The starting design was an antibody Fv that sat across a helix and the neighbouring strands and loops of a bacterial DUF503 domain-containing protein. All structures and binding effects here were predicted, not measured.

Target: MVVGVLILELYIPDSGSLKGKRKEIKSIKDRLRSNFNVSVSEVDNQELWQRSSIGVAVAGSDVSQVKETIDKIESFVERNWAHLLLETRRELMNLGV

Starting Fv: VH: QVQLVQSGAEVKKPGASVKVSCKASGYGSTVNSLNWVRQAPGQGLEWMGWIMLNSNDADYAQKVQGRVTMTADTSTSTAYMDLRSLRSDDTAVYYCARYNRGLPHELGLVWGQGTTVTVSS VL: DIVMTQTPLSLSVTPGQPASISCKSSQSLLISEGFSALYWYLQKPGQPPQLLIYEASNRFSGVPDRFSGSGSGTDFTLKISRVEAEDVGIYYCMQFLQLPLTFGQGTKVEIK

Structure prediction before any mutation:
Amino acid sequence: MVVGVLILELYIPDSGSLKGKRKEIKSIKDRLRSNFNVSVSEVDNQELWQRSSIGVAVAGSDVSQVKETIDKIESFVERNWAHLLLETRRELMNLGV
Amino acid sequence: QVQLVQSGAEVKKPGASVKVSCKASGYGSTVNSLNWVRQAPGQGLEWMGWIMLNSNDADYAQKVQGRVTMTADTSTSTAYMDLRSLRSDDTAVYYCARYNRGLPHELGLVWGQGTTVTVSS
Amino acid sequence: DIVMTQTPLSLSVTPGQPASISCKSSQSLLISEGFSALYWYLQKPGQPPQLLIYEASNRFSGVPDRFSGSGSGTDFTLKISRVEAEDVGIYYCMQFLQLPLTFGQGTKVEIK
Repeated sequence: MVVGVLILELYIPDSGSLKGKRKEIKSIKDRLRSNFNVSVSEVDNQELWQRSSIGVAVAGSDVSQVKETIDKIESFVERNWAHLLLETRRELMNLGV
Repeated sequence: QVQLVQSGAEVKKPGASVKVSCKASGYGSTVNSLNWVRQAPGQGLEWMGWIMLNSNDADYAQKVQGRVTMTADTSTSTAYMDLRSLRSDDTAVYYCARYNRGLPHELGLVWGQGTTVTVSS
Repeated sequence: DIVMTQTPLSLSVTPGQPASISCKSSQSLLISEGFSALYWYLQKPGQPPQLLIYEASNRFSGVPDRFSGSGSGTDFTLKISRVEAEDVGIYYCMQFLQLPLTFGQGTKVEIK
């Protein structure tokens, strides 16, 4: 079994309203879940209040399959939220199960 | 400071193809996407398409769908736009542009210097 | 696609006088409450576009404070409080909310 993790580091503009930030983060998570077979969570509220980290986890049968899925997720994120995106990081783990 | 350096000017005949390159240099080797935008003489800016550099996943503007292929070589940090079956109305300056990341509060496109493509009989 | 409409398409301005450019989008550009994915660029002759204003109202680094952006949602304005000779060129609004990126038609600013 292979597990892939994609971490999205986002900059959410400070409008003086936390309500707008929560809506944008929720929308991102919901759209990721609806477009991909993934587990999605907000993994860290950084010390910098204008930042959020979203974690996306994918399981699959081999490294190539999981890499392809992560590539597609990253492309989807870039198409829709490049204006918020500070950094992406990925890690693939072969668990041998 | 990312810099985008494009290939030199091209003169082509109708029906030919052109391949414009865009090399990223400087700081920032993270996973990125790149936009291609063109500007015909005396005209406004027109988006041509977009490519993810690490996967070669791409979207193309409907007007050029079927005539354009965008590719990338991550080992050289170079993206390519190949436009085929050239017509005189493809005469334009072609820009590559990439979103500037890692700077809070200063989010926008970084543009290459442009590549002039002239299509004439 | 999101249609961006600029007015006017051309301005002729006496040096030192103000200028105002309007940009309207066919749908809302809100990222979050109070923030819009709207960008203003200046293109000088023979040069690529250069960023002036990001997210509707924030000046890019090194942009003089005589430039200001305002608006939210669908209606946006770029103002130049006192036009100088170096401000001549074509001004574009651009949306970066979604692909495809779309631009206004451009506003040519000239000195009388």

Binder residues are marked HC (heavy chain) or LC (light chain), and unmarked residues belong to the target. Numbering runs sequentially along each chain, not by an antibody scheme.

CDR-H2 covered the helix, with HC W50 and HC M52 lying against the surface formed by E74, S75, E78 and R79, while HC D57 and HC D59 both paired with R79. CDR-H3 stretched from E78 past A82 and H83 to Y11. The light chain met R79, A82, H83 and the P13–S15 loop.

## Variant 1: HC Y99→R and HC H105→R

Together, HC Y99→R and HC H105→R were expected to leave the complex about as stable as before. In CDR-H3, HC Y99 had rested on A82 and H83 and hydrogen-bonded to the H83 backbone. Arginine kept those contacts and added backbone bonds to A82 and L85, but LC F96 lost its packing against H83. HC R105 gave up the histidine's faint contact with Y11. The start remained the running best.

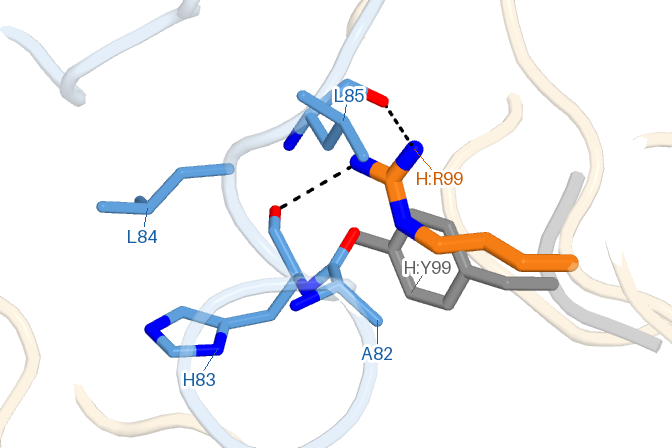
HC Y99→R is shown with the old side chain in gray, the new one in orange, and target residues A82, H83, L84 and L85 in blue. Only one of the repeated predictions is pictured each time, with dashes for its possible hydrogen bonds; the text goes by what most predictions agree on, which may be fewer bonds.

## Variant 2: HC W50→Y

Predicted affinity for the HC W50→Y variant went down. The CDR-H2 tryptophan had spanned S75, E78 and R79, whereas tyrosine reached only R79. The salt bridge from HC D57 to R79 also went, as did LC F96's packing on A82 and H83. The broad indole probably both covered the helix and kept its neighbours in position.

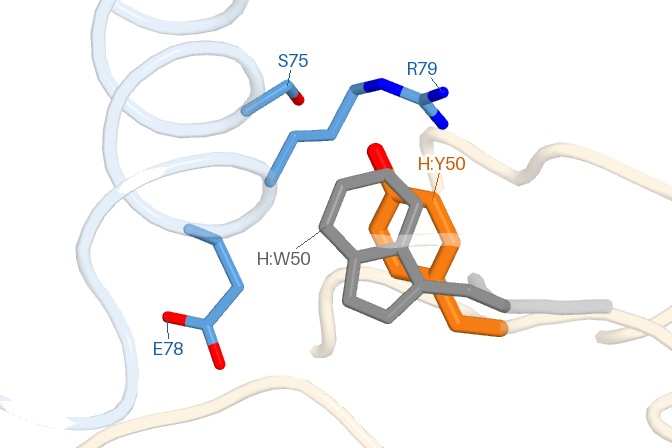
HC W50→Y is shown beside S75, E78 and R79.

## Variant 3: HC L107→R

HC L107→R left the modelled hold on the target much as it was. This CDR-H3 position traded packing against Y11 for a hydrogen bond to the H83 backbone. Meanwhile, HC Y99 lost its own bond to that backbone and LC F96 stopped packing on H83, so the arginine seems only to have redistributed contacts. It was not kept.

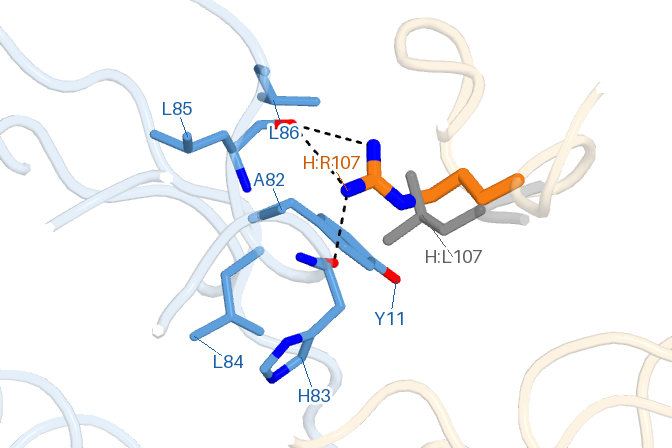
HC L107→R is shown with Y11 and the A82–L86 stretch.

## Variant 4: HC D57→T

HC D57→T was expected to weaken the complex severely. The CDR-H2 aspartate had hydrogen-bonded to S75 and formed a salt bridge with R79. Neutral, branched threonine cannot supply that charge pairing and may have suited S75 poorly too. The variant could not be placed reliably on the target, so its contacts are unknown.

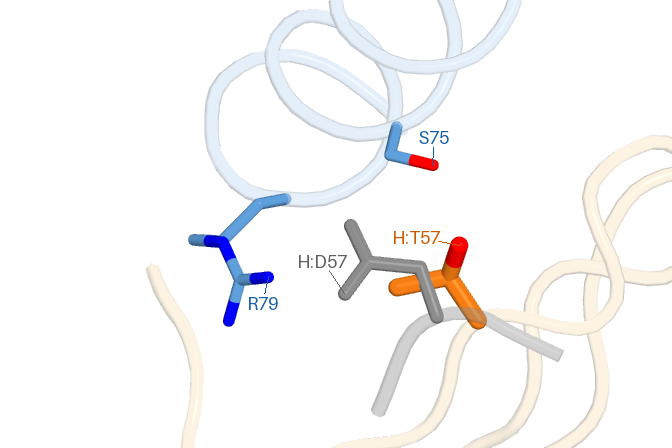
HC D57→T is shown near S75 and R79.

## Variant 5: HC H105→R

Predicted affinity with HC H105→R alone stayed about the same. Histidine had only grazed Y11, and arginine found no lasting partner. This CDR-H3 side chain apparently contributed little in either form, and the start stayed the running best.

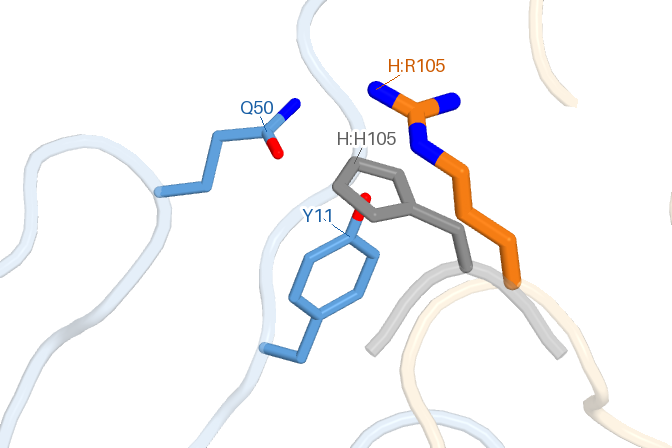
HC H105→R is shown with Y11 and Q50.

## Variant 6: HC Y99→E and LC F35→Y

Combining HC Y99→E with LC F35→Y loosened the predicted hold. Glutamate only skimmed A82, H83 and L85, giving up the tyrosine's packing and backbone bond, and LC F96 no longer packed against H83. In CDR-L1, LC Y35 stayed on P13 and D14 and bonded to the D14 backbone, but lost S15. An acid near E78 could have been unfavourable, though the two swaps were not tested separately.

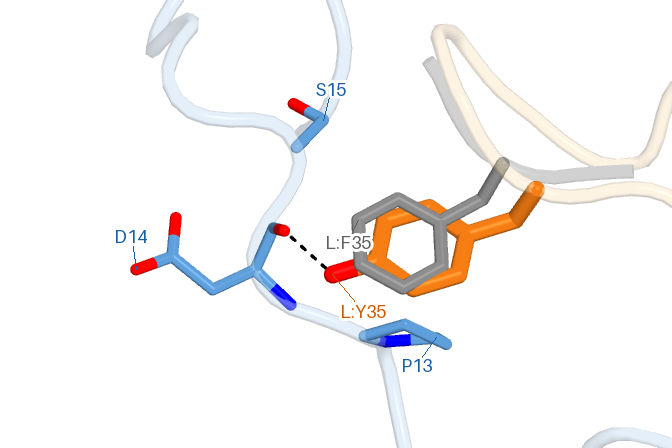
LC F35→Y is shown beside P13, D14 and S15.

## Variant 7: HC E106→Q

HC E106→Q was expected to strengthen the complex, and it became the running best. The CDR-H3 glutamate had lacked a stable contact, while glutamine lay against H83 and hydrogen-bonded to the L85 backbone. An amide can donate a hydrogen bond to a backbone carbonyl, which a carboxylate cannot, and that plausibly explains the gain.

Elsewhere, HC N32 bonded to E78, HC L103 met L86 and LC S32 bonded to the P13 backbone. HC Y99 let go of H83, and LC F35 of S15.

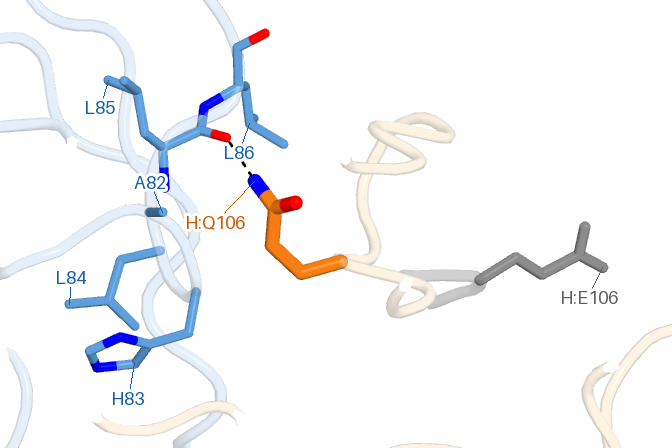
HC E106→Q is shown along A82–L86, with the old binder laid onto the new pose.

## Variant 8: HC P104→L and LC L99→Y

Predicted affinity for the variant with HC P104→L and LC L99→Y went up, and both swaps joined the running best. In CDR-H3, leucine kept proline's contact with Y11 and also reached L48, while neighbouring HC L103 gained L48 and bonded through its backbone to R51. In CDR-L3, tyrosine exchanged leucine's contact with R79 for packing on E78 and A82 and a hydrogen bond to E78.

The bonds from HC N32 to E78 and HC N54 to E74 were lost, along with HC Y99's contact with A82. Either swap, or both, could have supplied the benefit.

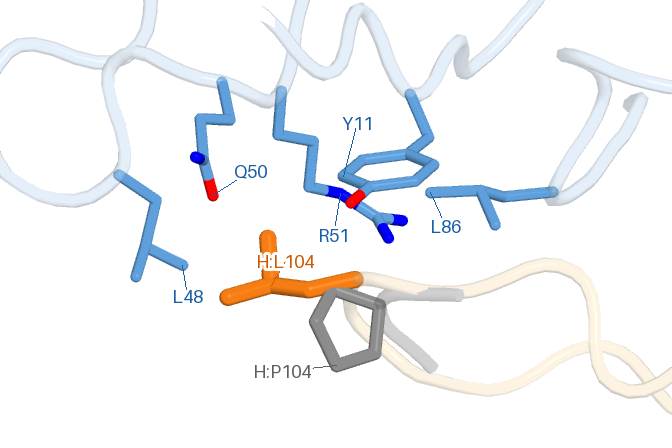
HC P104→L is shown among Y11, L48, Q50, R51 and L86.

## Variant 9: LC F35→D

LC F35→D left the computed hold about level with the running best and was not kept. Aspartate still touched P13 and added a hydrogen bond to Y11, while LC S32 lost its bond to the P13 backbone. An aromatic ring therefore seemed dispensable here.

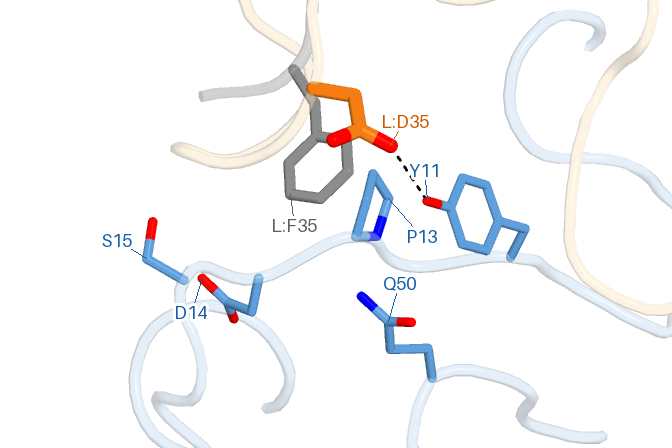
LC F35→D is shown with Y11, the P13–S15 loop and Q50.

## Variant 10: HC N54→D and LC F35→I

HC N54→D with LC F35→I was expected to weaken the complex greatly. In CDR-H2, asparagine had brushed K67, D71, E74 and R90, and aspartate brushed only K67. Isoleucine retained P13, but the binder shifted, separating HC L104 from Y11 and breaking LC S32's bond to the P13 backbone. Repulsion between the new acid and D71 or E74 is a reasonable guess, although the branched isoleucine may also have mattered.

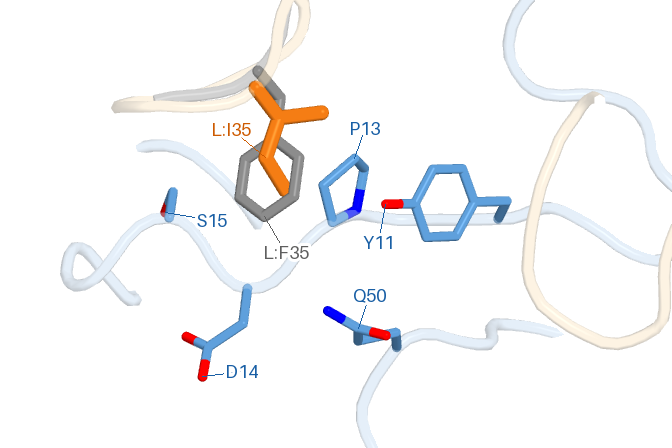
LC F35→I is shown with Y11, the P13–S15 loop and Q50.

## Variant 11: LC I31→Q

Predicted affinity for LC I31→Q hardly moved, and the running best stood. The CDR-L1 isoleucine had rested on P13 and H83. Glutamine hydrogen-bonded to E24 and H83 and lay against H83 and L84. HC H105 replaced HC L104 on Y11, LC F35 reached L84 and LC Y99 reached R79. The new bonds may only have repaid the cost of taking a polar group out of water.

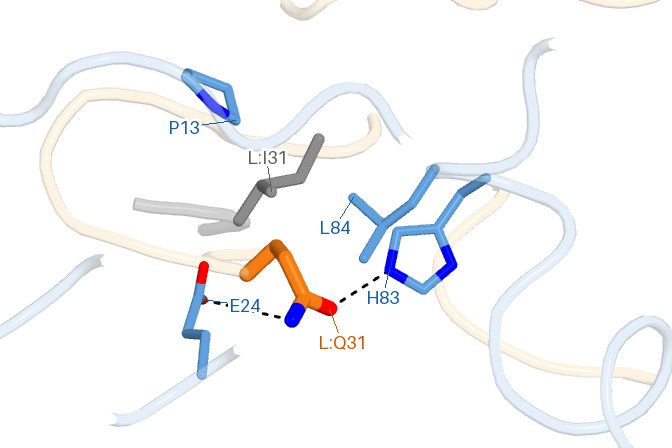
LC I31→Q is shown among P13, E24, H83 and L84.

## Variant 12: HC D57→Q

HC D57→Q left the predicted hold looser than that of the running best. Glutamine preserved the hydrogen bond to S75 and packed against it, but the R79 salt bridge was gone. New contacts from HC H105 to Y11 and LC Y99 to R79 did not compensate. Taken with the threonine result, this suggested that the negative charge mattered.

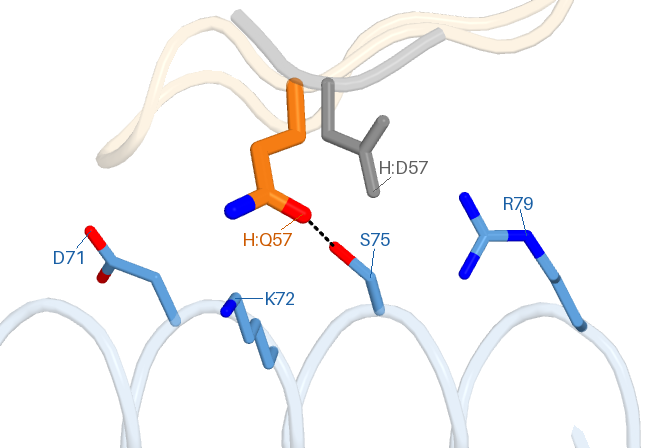
HC D57→Q is shown beside D71, K72, S75 and R79.

## Variant 13: HC R101→Y and LC F96→Y

HC R101→Y plus LC F96→Y was expected to weaken the complex. The CDR-H3 arginine had paired with E78, bonded to the L85 backbone and lain along L85 and L86. Tyrosine instead rested on L86 and E87 and bonded to E87, while HC Y99 gained a bond to the L86 backbone. In CDR-L3, LC Y96 barely reached A82 and H83, where phenylalanine had packed. Losing either the charge pair or that packing could account for the drop.

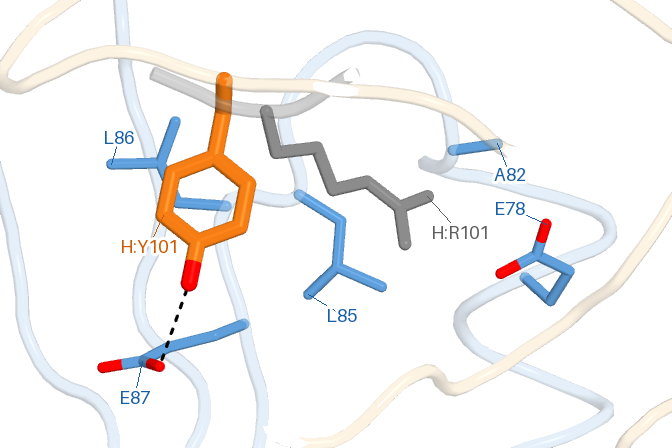
HC R101→Y is shown with E78, A82, L85, L86 and E87.

## Variant 14: LC E55→V

Predicted affinity for the LC E55→V variant fell. In the running best, this CDR-L2 glutamate only grazed Y11, and valine made no persistent contact. HC H105 gained Y11 and LC Y99 gained R79. These contacts do not explain the loss.

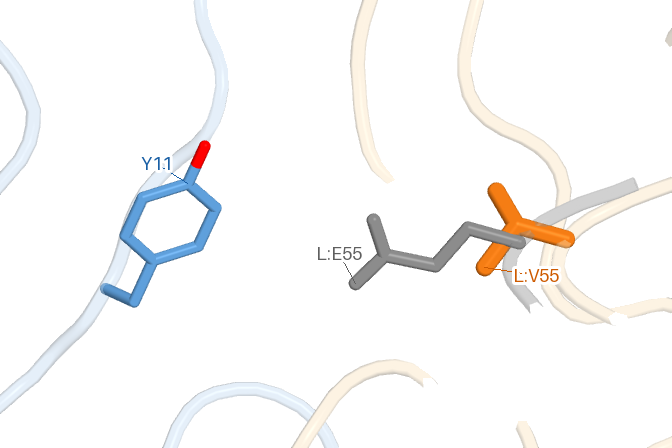
LC E55→V is shown with Y11.

## Variant 15: HC L104→Y

HC L104→Y left the modelled hold essentially as it was, so leucine stayed. Tyrosine leaned on R51 instead of Y11 and L48. HC H105 took up Y11, and HC L103 lost L48. The loop seemed able to rearrange around a larger side chain without net benefit.

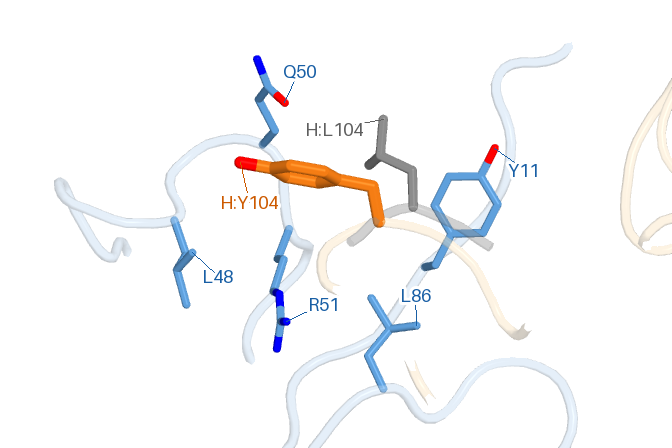
HC L104→Y is shown among Y11, L48, Q50, R51 and L86.

## Variant 16: HC Y99→R

HC Y99→R was expected to strengthen the complex, and it became the running best. By now the tyrosine made only glancing contact with E78, whereas arginine formed a salt bridge with it and packed against A82. HC V31 gained L85, and HC N32 and HC N54 bonded to E74. HC M52 left S75, and HC R101 left L85.

In variant 1, alongside HC H105→R, the same arginine had bonded to backbone groups with no predicted gain. The intervening swaps probably made the tyrosine cheaper to lose and let arginine turn toward E78.

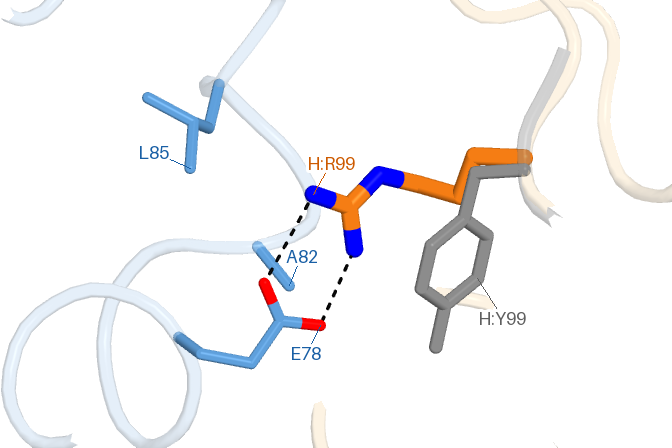
HC Y99→R is shown beside E78, A82 and L85.

## The best design and what the target wants

The overall best was variant 16, carrying HC Y99→R, HC P104→L, HC E106→Q and LC L99→Y. It was predicted to bind far better than the start, with a confidently modelled interface.

Its sequence: VH: QVQLVQSGAEVKKPGASVKVSCKASGYGSTVNSLNWVRQAPGQGLEWMGWIMLNSNDADYAQKVQGRVTMTADTSTSTAYMDLRSLRSDDTAVYYCARRNRGLLHQLGLVWGQGTTVTVSS VL: DIVMTQTPLSLSVTPGQPASISCKSSQSLLISEGFSALYWYLQKPGQPPQLLIYEASNRFSGVPDRFSGSGSGTDFTLKISRVEAEDVGIYYCMQFLQYPLTFGQGTKVEIK

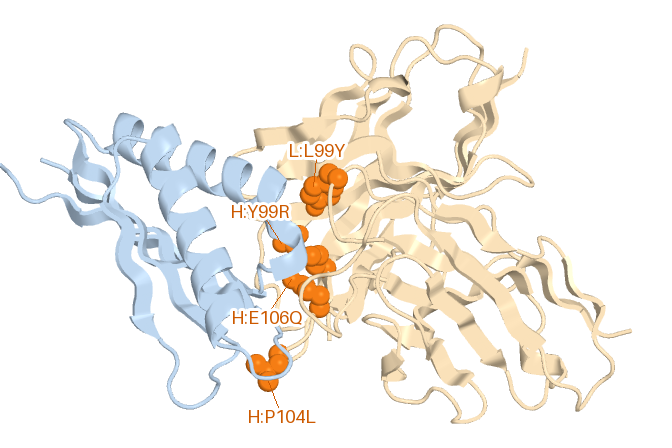
The whole final complex is shown with the target in pale blue, the binder in pale orange and the side chains that differ from the start as orange spheres.

The predictions favored matching the charges on the target helix. R79 was met by acids at HC 57 and HC 59, and E78 by arginine at HC 99, with hydrogen bonds from HC S33 and LC Y99. Tryptophan at HC 50 covered both. Along A82–E87, they favored a neutral hydrogen-bond donor at HC 106, accompanied by HC R101, which ended up paired with E87. Leucines at HC 103 and HC 104 covered the patch around Y11 and L48, though tyrosine served about equally at HC 104.

The predictions argued against neutralizing HC D57, shrinking HC W50 to tyrosine or putting valine at LC 55. Acids at HC 54 or HC 99 and tyrosines at HC 101 or LC 96 were also suspect, but appeared only in paired swaps. HC 105, HC 107, LC 31 and LC 35 each tolerated a polar or charged replacement, and new hydrogen bonds there brought no clear predicted gain.